Engineer: The target is a YgdI/YgdR family lipoprotein from Periweissella: MLKKLLLIPLAATSGLLLAGCGSSTLDGSYKGHLNLIGTRSTETLEFNGHHVTALQNGAKTGETGTYVLNGKQVKLNIDNAHMTFNVTNHGNDLVVTDADGIKALAHGTPYLKIAGQ

The starting design is an antibody Fv: VH: EVQLQESGPSLVKPSQTLSLTCSVTGDSVTSNYWSWIRKFPGNKLEYMGYIYYDGYKKYHPSLKSRISITRDTSKNQYYLQLNSVTTEDTATYYCARTDEDYWGQGTSVTVSS VL: DIVLTQSPATLSVTPGDSVSLSCRASQSVSNYLHWYQQKSHESPRLLIKYASQSVSGIPSRFSGSGSGTDFTLSINSVETEDFGMYFCQQLKGRPITFGGGTKLEIK

Co-folded model of the target and the binder:
């Protein structure tokens, strides 16, 4: 019974994994070092499923947001503030290409994937 | 030390293009972010837009159809062009270095017939 | 656009008074809020960055507080050179916007 259900559900549920995991998500955490108007900080972006959370110096800075991965471009939205990245270095780097507000000054800054994630 | 100085006409006729120059000394226009900000009569401030050190630009959405911010790296200057001006564009215009809180002194521009 | 509403529009005080100026955002700006001072015929001057961080060269009588949508600039023991306009600025959203300002004037 369990092996029969595992074969059928695994084949049936592979649609969710294929639709959700293979083409549209990042996972793990990426860290950037920012210097914005004389203030230095570390920002970590934690990707989990279709959600992203920003931590500044280890502390959550707002609501959990969403993102879209389209090819090698990531567009995220946290608290109606948008950032866009190019995915480079075999997925290990997110390089800022655009941002709302003050984070626009981070254009060209790499966020590096944290090891073990 | 970084210094910014606005220059350009103080009077522009409606429907013409307002063109302003910011001359930068003490730093390069290719090494930082550079903005234009204006202050209307009645003390209302508007962040018009900026140019990134690599030449990429961002504009206030309400101005997008008629604003252009450009630079000339050989002269170490950056520019504001605002097309099709009306009397509502009468303001004091500032160039600014957004990451260091440096401002030009401002230049007063009147749009009038 | 994120609207910043400053109150009061005008605040009349005597030198030596302590005052608070309010800035309310139409949506959360986290701590991405700066305070500027602008005196007559001068360019704006940054007083407080990121809601509460001090700025080098600014007197310690200026302090900021708040996060999210509600922010306060406090001036402890106003001095005669403090009279002028005060603006909040948000740097979270697009476009970057300013509040309408509070005029601090002598009573």
């Amino acid at each position: 019974m369990l092996k029969k259900l595992l074969l059928i559900p695994l084949a049936a549920t592979s649609g969710l994994l294929l639709a959700g995991c293979g083409s549209s998500t990042l996972d793990g955490s990426y860290k950037g070092h920012l210097n914005l108007i004389g203030t230095r900080s570390t920002e970590t972006l934690e990707f989990n499923g279709h959600h992203v959370t920003a931590l500044q110096n280890g502390a959550k800075t707002g609501e959990t947001g969403t993102y879209v991965l389209n090819g090698k471009q990531v567009k995220l939205n946290i608290d109606n503030a948008h950032m866009t990245f190019n995915v480079t270095n075999h997925g290990n780097d997110l390089v800022v290409t655009d941002a709302d507000g003050i984070k626009a000054l981070a254009h060209g800054t790499p966020y590096l994937k944290i090891a073990g994630q | 030390e970084v210094q910014l100085q606005e220059s350009g006409p103080s009077l522009v006729k409606p429907s013409q293009t307002l063109s302003l120059t910011c001359s930068v000394t003490g730093d390069s226009v290719t090494s930082n972010y550079w903005s234009w900000i204006r202050k209307f009569p009645g003390n209302k401030l508007e962040y018009m837009g900026y140019i990134y050190y690599d030449g990429y630009k961002k504009y206030h959405p309400s101005l997008k159809s008629r604003i252009s911010i450009t630079r000339d790296t050989s002269k170490n200057q950056y520019y504001l062009q605002l097309n099709s001006v009306t009397t509502e564009d009468t303001a004091t215009y500032y160039c600014a270095r957004t990451d260091e809180d440096y401002w030009g002194q401002g230049t007063s521009v009147t749009v009038s017939s | 656009d994120i609207v910043l509403t400053q109150s009061p529009a005008t605040l009349s005080v005597t030198p030596g008074d302590s005052v608070s100026l309010s800035c309310r955002a139409s949506q959360s700006v986290s701590n991405y809020l700066h305070w500027y001072q602008q005196k007559s015929h001068e360019s704006p001057r940054l007083l407080i960055k990121y809601a509460s961080q001090s700025v080098s060269g600014i007197p310690s009588r200026f302090s900021g507080s708040g996060s999210g949508t509600d922010f306060t600039l406090s001036i402890n023991s106003v001095e005669t050179e403090d009279f002028g306009m005060y603006f909040c600025q948000q740097l979270k959203g697009r476009p970057i916007t300013f509040g309408g300002g509070t005029k601090l004037e002598i009573k």

How does it sit?

Analyst: The structures are computed rather than measured, so every effect on binding is a prediction. Numbering is sequential along each chain, not by an antibody scheme.

Light Lys49, Tyr50 and Gln53 hydrogen-bond to the target's Leu36 to Thr39 stretch. Light Tyr32 and Leu91 rest against target Ile102, and light Arg94 forms salt bridges with target Asp98 and Asp100. The heavy chain covers target Ala104, Leu105 and His107 and also reaches Asp98. This is our first working design.

Engineer: Heavy Tyr53 grazes target His107, while light Tyr50 hydrogen-bonds to the target's Leu36 backbone and lies against Thr39. How's binding affected by heavy p.Tyr53Ile with light p.Tyr50Thr?

Analyst: Very negatively, the prediction says. No reliable pose emerges. Threonine may be too short to replace the light tyrosine's contacts, though either mutation could be responsible.

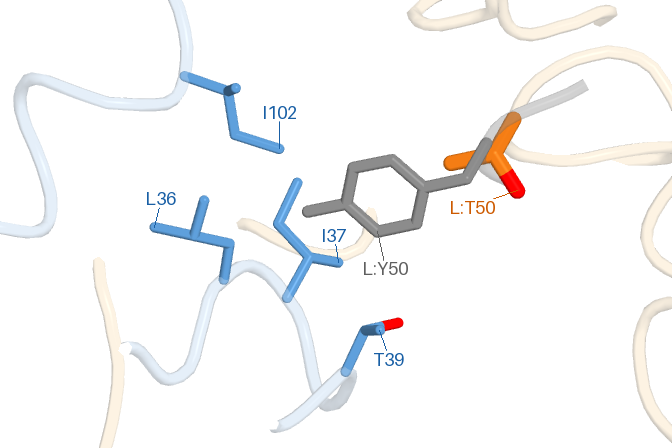
Light p.Tyr50Thr near target Leu36 and Thr39, with the old side chain gray, the new one orange and target residues blue. Throughout, dashed lines are the polar contacts of just the one model drawn; only those that persist from model to model count as bonds in the text.

Engineer: Heavy Asp99 brushes target Ile37, and light Lys92 and Ile96 meet target Ala81 and Gly101. What is the net effect of heavy p.Asp99Glu with light p.Lys92Arg and p.Ile96Leu?

Analyst: A net loss in predicted binding. The pose is uncertain, so contacts cannot explain it. Every charge is preserved, which suggests that shape matters somewhere among these positions.

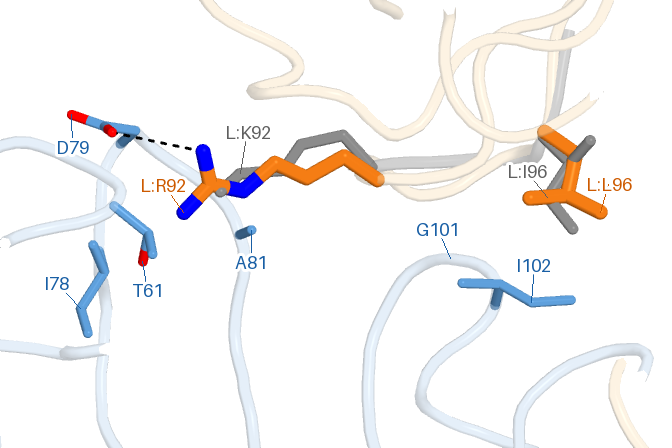
Light p.Lys92Arg and p.Ile96Leu near target Asp79, Ala81 and Gly101.

Engineer: Light Tyr32 and Leu91 both press on target Ile102, with Leu91 adding a hydrogen bond between backbones. How does the light p.Tyr32Asn and p.Leu91Met variant stack up against the working design?

Analyst: Far behind in modelled binding, with no dependable pose. Trading a ring for a small amide and leucine for a more flexible chain probably loosens the hydrophobic cover over Ile102.

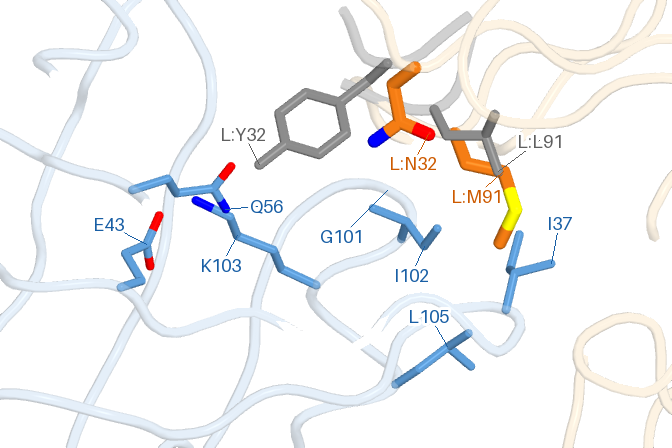
Light p.Leu91Met and p.Tyr32Asn near target Ile102 and Lys103.

Engineer: Heavy Tyr52 leans on target His107, as light Tyr32 does on target Ile102. Is binding diminished by heavy p.Tyr52Asn with light p.Tyr32His?

Analyst: Yes, predicted binding is diminished. Heavy Asn52 and Tyr50 gain hydrogen bonds to the target's Leu105 backbone, among other new contacts, but light His32 hardly reaches Ile102. The additions apparently fail to repay the lost aromatic packing.

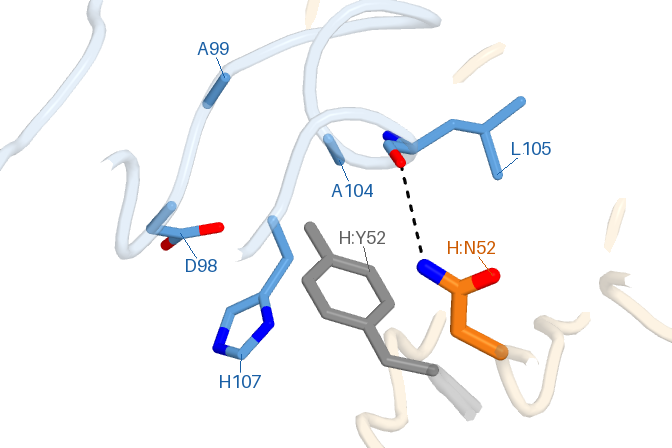
Heavy p.Tyr52Asn near target Leu105 and His107.

Engineer: Heavy Tyr33 sits against target Leu105, and light His34 against target Ile37. How's binding affected by heavy p.Tyr33Met with light p.His34Arg?

Analyst: Very negatively in the model, which settles on no clear pose. Losing the ring could hurt, as could placing a long, charged arginine beside a hydrophobic isoleucine.

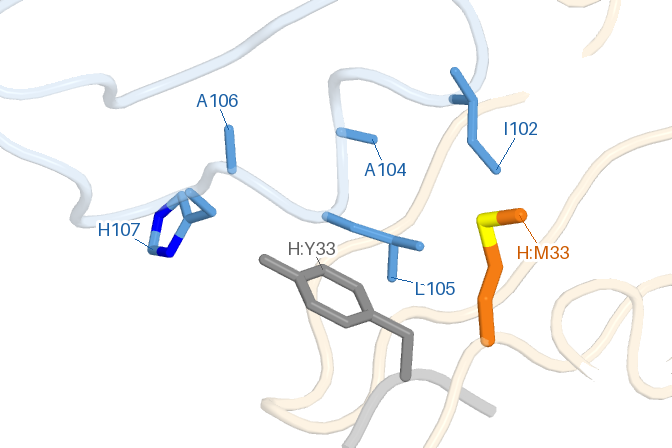
Heavy p.Tyr33Met near target Ala104 and Leu105.

Engineer: Light Tyr50 engages target Leu36 and Thr39, and light Leu91 holds target Ile102. What is the net effect of light p.Tyr50Gly with p.Leu91Ile?

Analyst: A large net loss in computed binding, without a trustworthy pose. Glycine removes both ring and hydroxyl. Both variants lacking light Tyr50 fare badly, suggesting it matters, though neither isolates it.

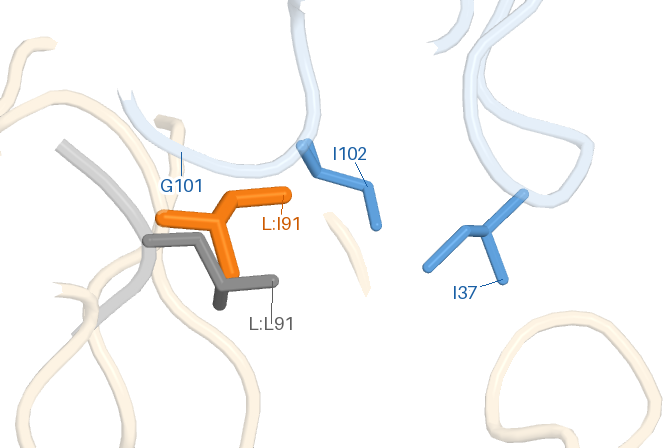
Light p.Leu91Ile near target Ile37, Gly101 and Ile102.

Engineer: Heavy Lys58 forms a salt bridge with target Asp98, heavy Thr98 skims target Ile37, and light Leu91 meets target Ile102. How do heavy p.Lys58Asn and p.Thr98Val with light p.Leu91Val stack up?

Analyst: Ahead in predicted binding, so all three enter the working design. Light Val91 keeps the backbone bond and packing, while heavy Asn58 and Val98 make only glancing contact. Light Tyr32 gains target Lys103, and light His34 loses target Ile37. These contacts don't readily explain the gain, but the salt bridge appears dispensable.

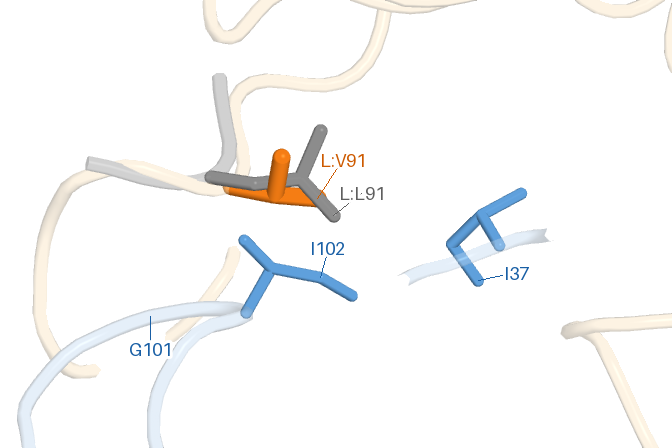
Light p.Leu91Val near target Ile37, Gly101 and Ile102.

Engineer: Heavy Tyr33 rests on target Leu105, and heavy Glu100 has no lasting target contact. Is binding diminished by heavy p.Tyr33Phe with p.Glu100Gly?

Analyst: No, it is predicted to be enhanced, and both carry forward. Phe33 still meets Leu105, so the hydroxyl seems unnecessary. Gly100 stays out of contact, and light Tyr32 loses target Lys103. Shedding a negative charge might suit a site bearing several aspartates.

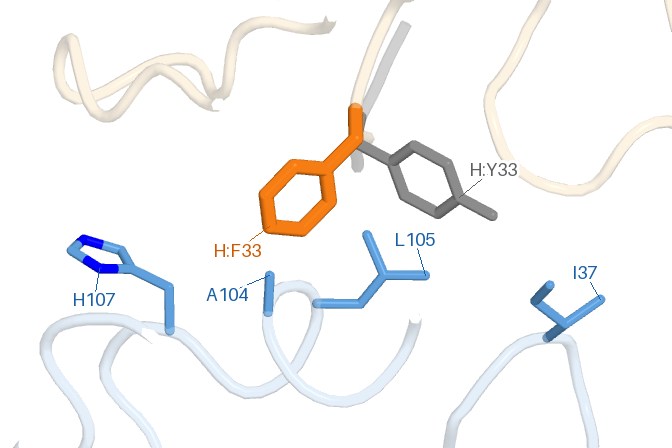
Heavy p.Tyr33Phe near target Ala104 and Leu105.

Engineer: Light Gln27 grazes target Asn80, and light Lys92 meets target Ala81. Light Arg94 pairs with target Asp98 and Asp100 and bonds to the Ala99 backbone. How's binding affected by light p.Gln27Thr, p.Lys92Tyr and p.Arg94Met?

Analyst: Very negatively, by prediction, and the pose is unresolved. Two positive charges disappear beside an acidic patch, and methionine's inability to form salt bridges is a likely contributor.

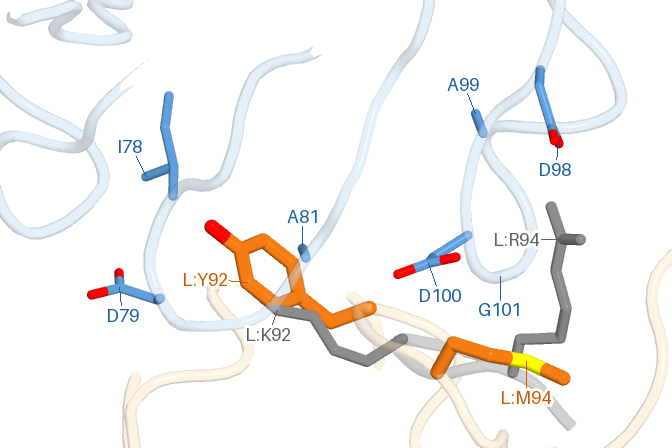
Light p.Arg94Met and p.Lys92Tyr near target Ala81, Asp98 and Asp100.

Engineer: Light Lys49, in the framework, hydrogen-bonds to the target's Ile37 backbone, and light Lys92 touches target Ala81. What is the net effect of light p.Lys49Asn with p.Lys92Leu?

Analyst: A large net loss in expected binding. Leu92 keeps the Ala81 contact and light Tyr32 regains target Lys103, but Asn49 holds nothing steadily. Its shorter reach may be to blame, or the loss of either charge.

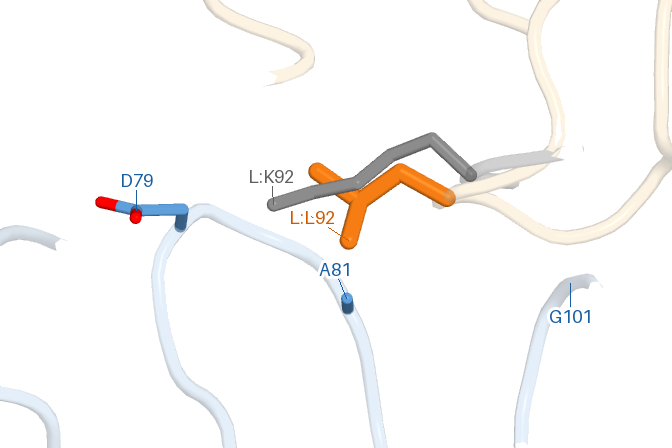
Light p.Lys92Leu near target Asp79 and Ala81.

Engineer: Heavy Asp54 hydrogen-bonds to target His107, and heavy Asn58 brushes target Asp98, Ala99 and Ala104. How does the heavy p.Asp54Ser and p.Asn58Asp variant stack up?

Analyst: Far behind the working design in predicted binding, with no reliable placement. Serine may fall short of His107, and the new aspartate may repel target Asp98.

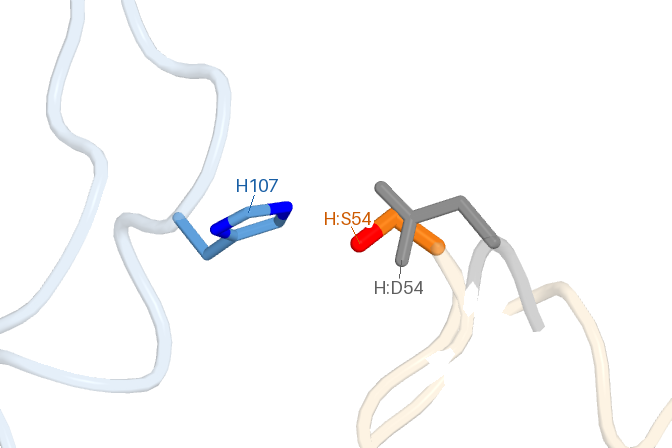
Heavy p.Asp54Ser near target His107, with the variant laid onto the earlier design's pose.

Engineer: Heavy Asp99 now lies against target Ile37, and light Arg94 grips target Asp98 through Asp100. Is binding diminished by heavy p.Asp99Ile with light p.Arg94Gly?

Analyst: Yes, greatly diminished in the model. Ile99 meets target Ile102, and heavy Tyr50 and Asn58 hydrogen-bond to Asp98. Gly94, however, offers only a backbone bond to Asp100, and light Gly93 loses its backbone bond to target Gly101. Neutral hydrogen bonds seem a poor substitute for the arginine's salt bridges.

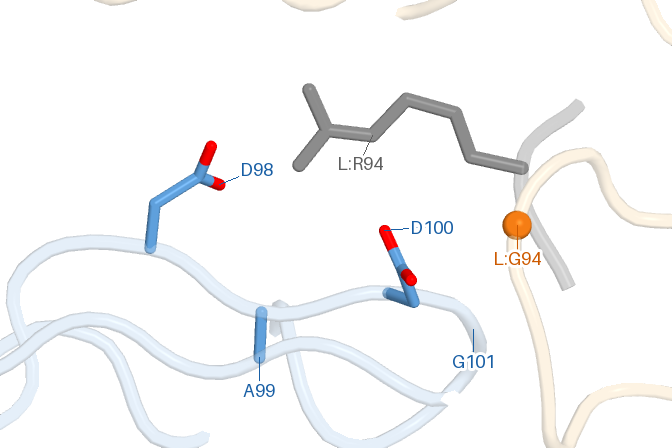
Light p.Arg94Gly near target Asp98, Ala99 and Asp100.

Engineer: Light Val91 contacts target Ile102, and light Lys92 target Ala81. How's binding affected by light p.Val91Leu with p.Lys92His?

Analyst: Negatively, as computed. Both contacts survive, and His92 even adds a hydrogen bond to the target's Asp79 backbone, so contacts don't explain the loss. Valine may fit better, or lysine's charge may help near Asp79.

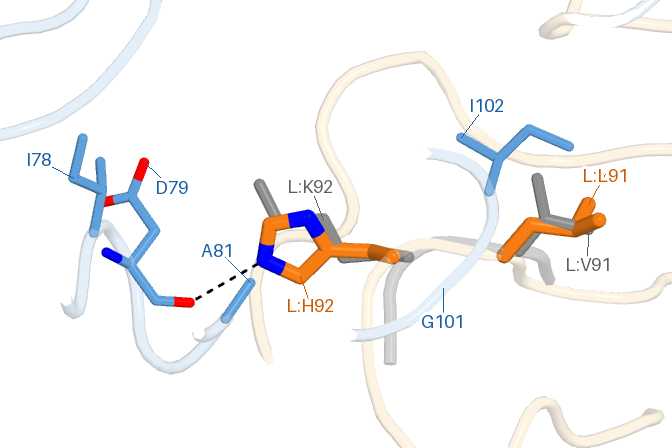
Light p.Lys92His and p.Val91Leu near target Asp79, Ala81 and Ile102.

Engineer: Take those same two positions, plus light Arg94 with its bridges to target Asp98 and Asp100. What is the net effect of light p.Val91Leu, p.Lys92Asn and p.Arg94Thr?

Analyst: A large net loss in predicted binding. Leu91 keeps its contacts, Asn92 only skims the surface, and Thr94 hydrogen-bonds to target Asp100 and Gly101. Despite new packing elsewhere, light Lys49 and Gly93 lose their bonds to the target's backbone. The missing salt bridges again look costly.

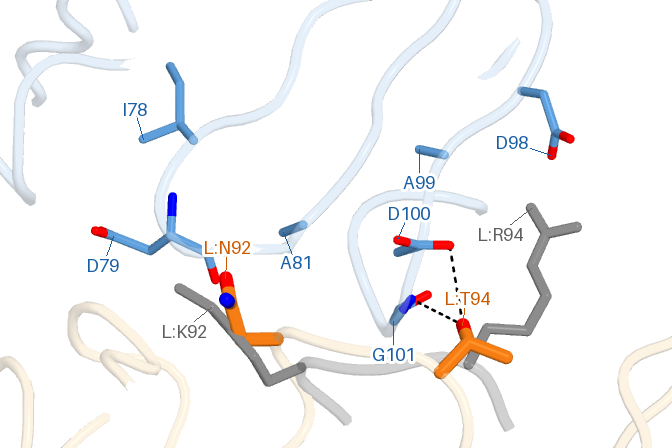
Light p.Arg94Thr and p.Lys92Asn near target Asp79, Asp98 and Asp100.

Engineer: Heavy Tyr50 now rests on target Leu105, and light Ile96 scarcely reaches target Gly101. How does heavy p.Tyr50Thr with light p.Ile96Val stack up?

Analyst: Ahead in modelled binding, and both join the working design. Thr50 has no stable contact, but Val96 nestles against Gly101, and heavy Tyr53 now lies on target His107 and bonds to its backbone. The smaller side chains may let the target settle closer.

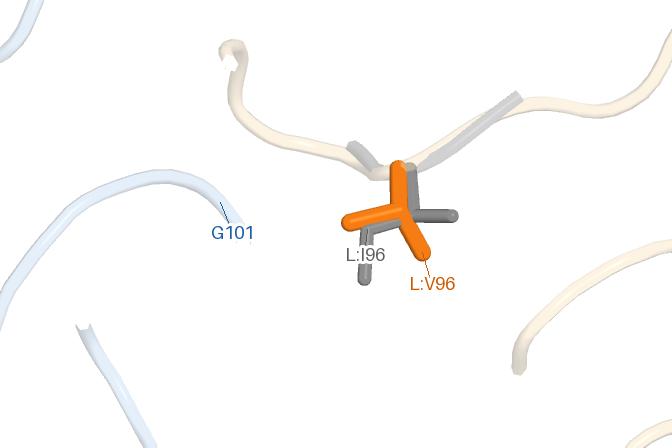
Light p.Ile96Val near target Gly101.

Engineer: Heavy Asp54 bonds to target His107, while heavy Gly100 has no regular target partner. Is binding diminished by heavy p.Asp54Trp with p.Gly100Asp?

Analyst: Yes, predicted binding falls sharply, leaving no convincing pose. Bulky tryptophan cannot accept a hydrogen bond as aspartate does, and restoring an acid at heavy position 100 may add to the cost.

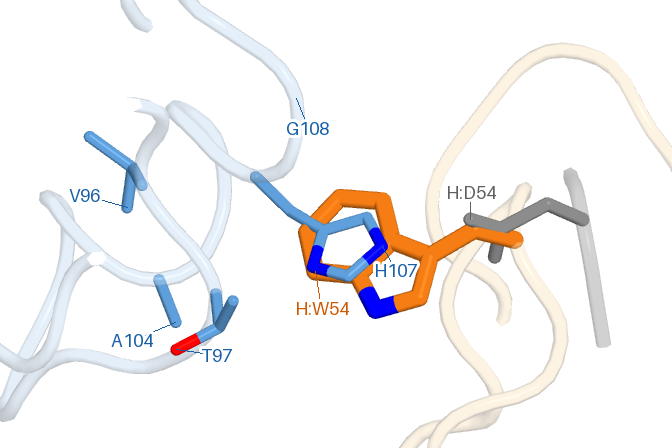
Heavy p.Asp54Trp near target Thr97 and His107, with the variant laid onto the earlier design's pose.

Engineer: Which design is best overall?

Analyst: The one carrying heavy p.Tyr33Phe, p.Tyr50Thr, p.Lys58Asn, p.Thr98Val and p.Glu100Gly with light p.Leu91Val and p.Ile96Val. Its predicted binding is far better than the starting design's, and its interface is modelled with confidence.

Its sequence is: VH: EVQLQESGPSLVKPSQTLSLTCSVTGDSVTSNFWSWIRKFPGNKLEYMGTIYYDGYKNYHPSLKSRISITRDTSKNQYYLQLNSVTTEDTATYYCARVDGDYWGQGTSVTVSS VL: DIVLTQSPATLSVTPGDSVSLSCRASQSVSNYLHWYQQKSHESPRLLIKYASQSVSGIPSRFSGSGSGTDFTLSINSVETEDFGMYFCQQVKGRPVTFGGGTKLEIK

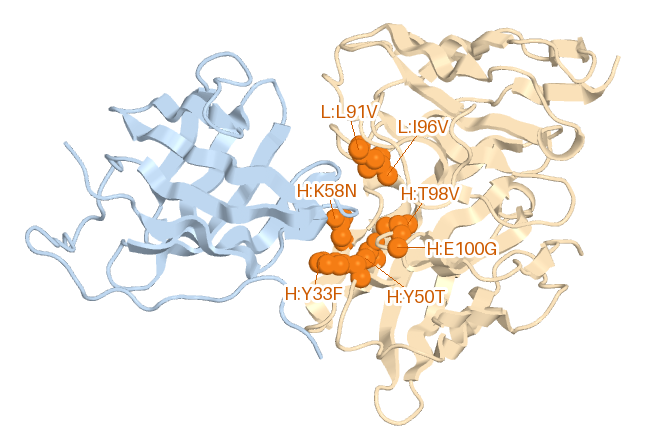
The whole final complex, with the target pale blue, the binder pale orange and side chains that differ from the start as orange spheres.

Engineer: What does this target want from a binder?

Analyst: Mutations always come in groups here, so individual preferences are inferred. On the light chain, the predictions favor Arg94 for pairing with target Asp98 and Asp100, and Lys92 near target Asp79. They favor aromatic Tyr32 and compact Val91 around target Ile102, and the long hydrogen-bonding side chains of light Lys49 and Tyr50 along target Leu36 to Thr39.

On the heavy chain, they favor a ring at position 33 against target Leu105, with Tyr52, Tyr53 and the small acceptor Asp54 around target His107. Smaller residues suit heavy 50 and light 96 together.

The predictions argue against stripping the light chain's interface charges or tyrosines, putting acids at heavy 58 or 100, adding bulk at heavy 54, or placing arginine at light 34.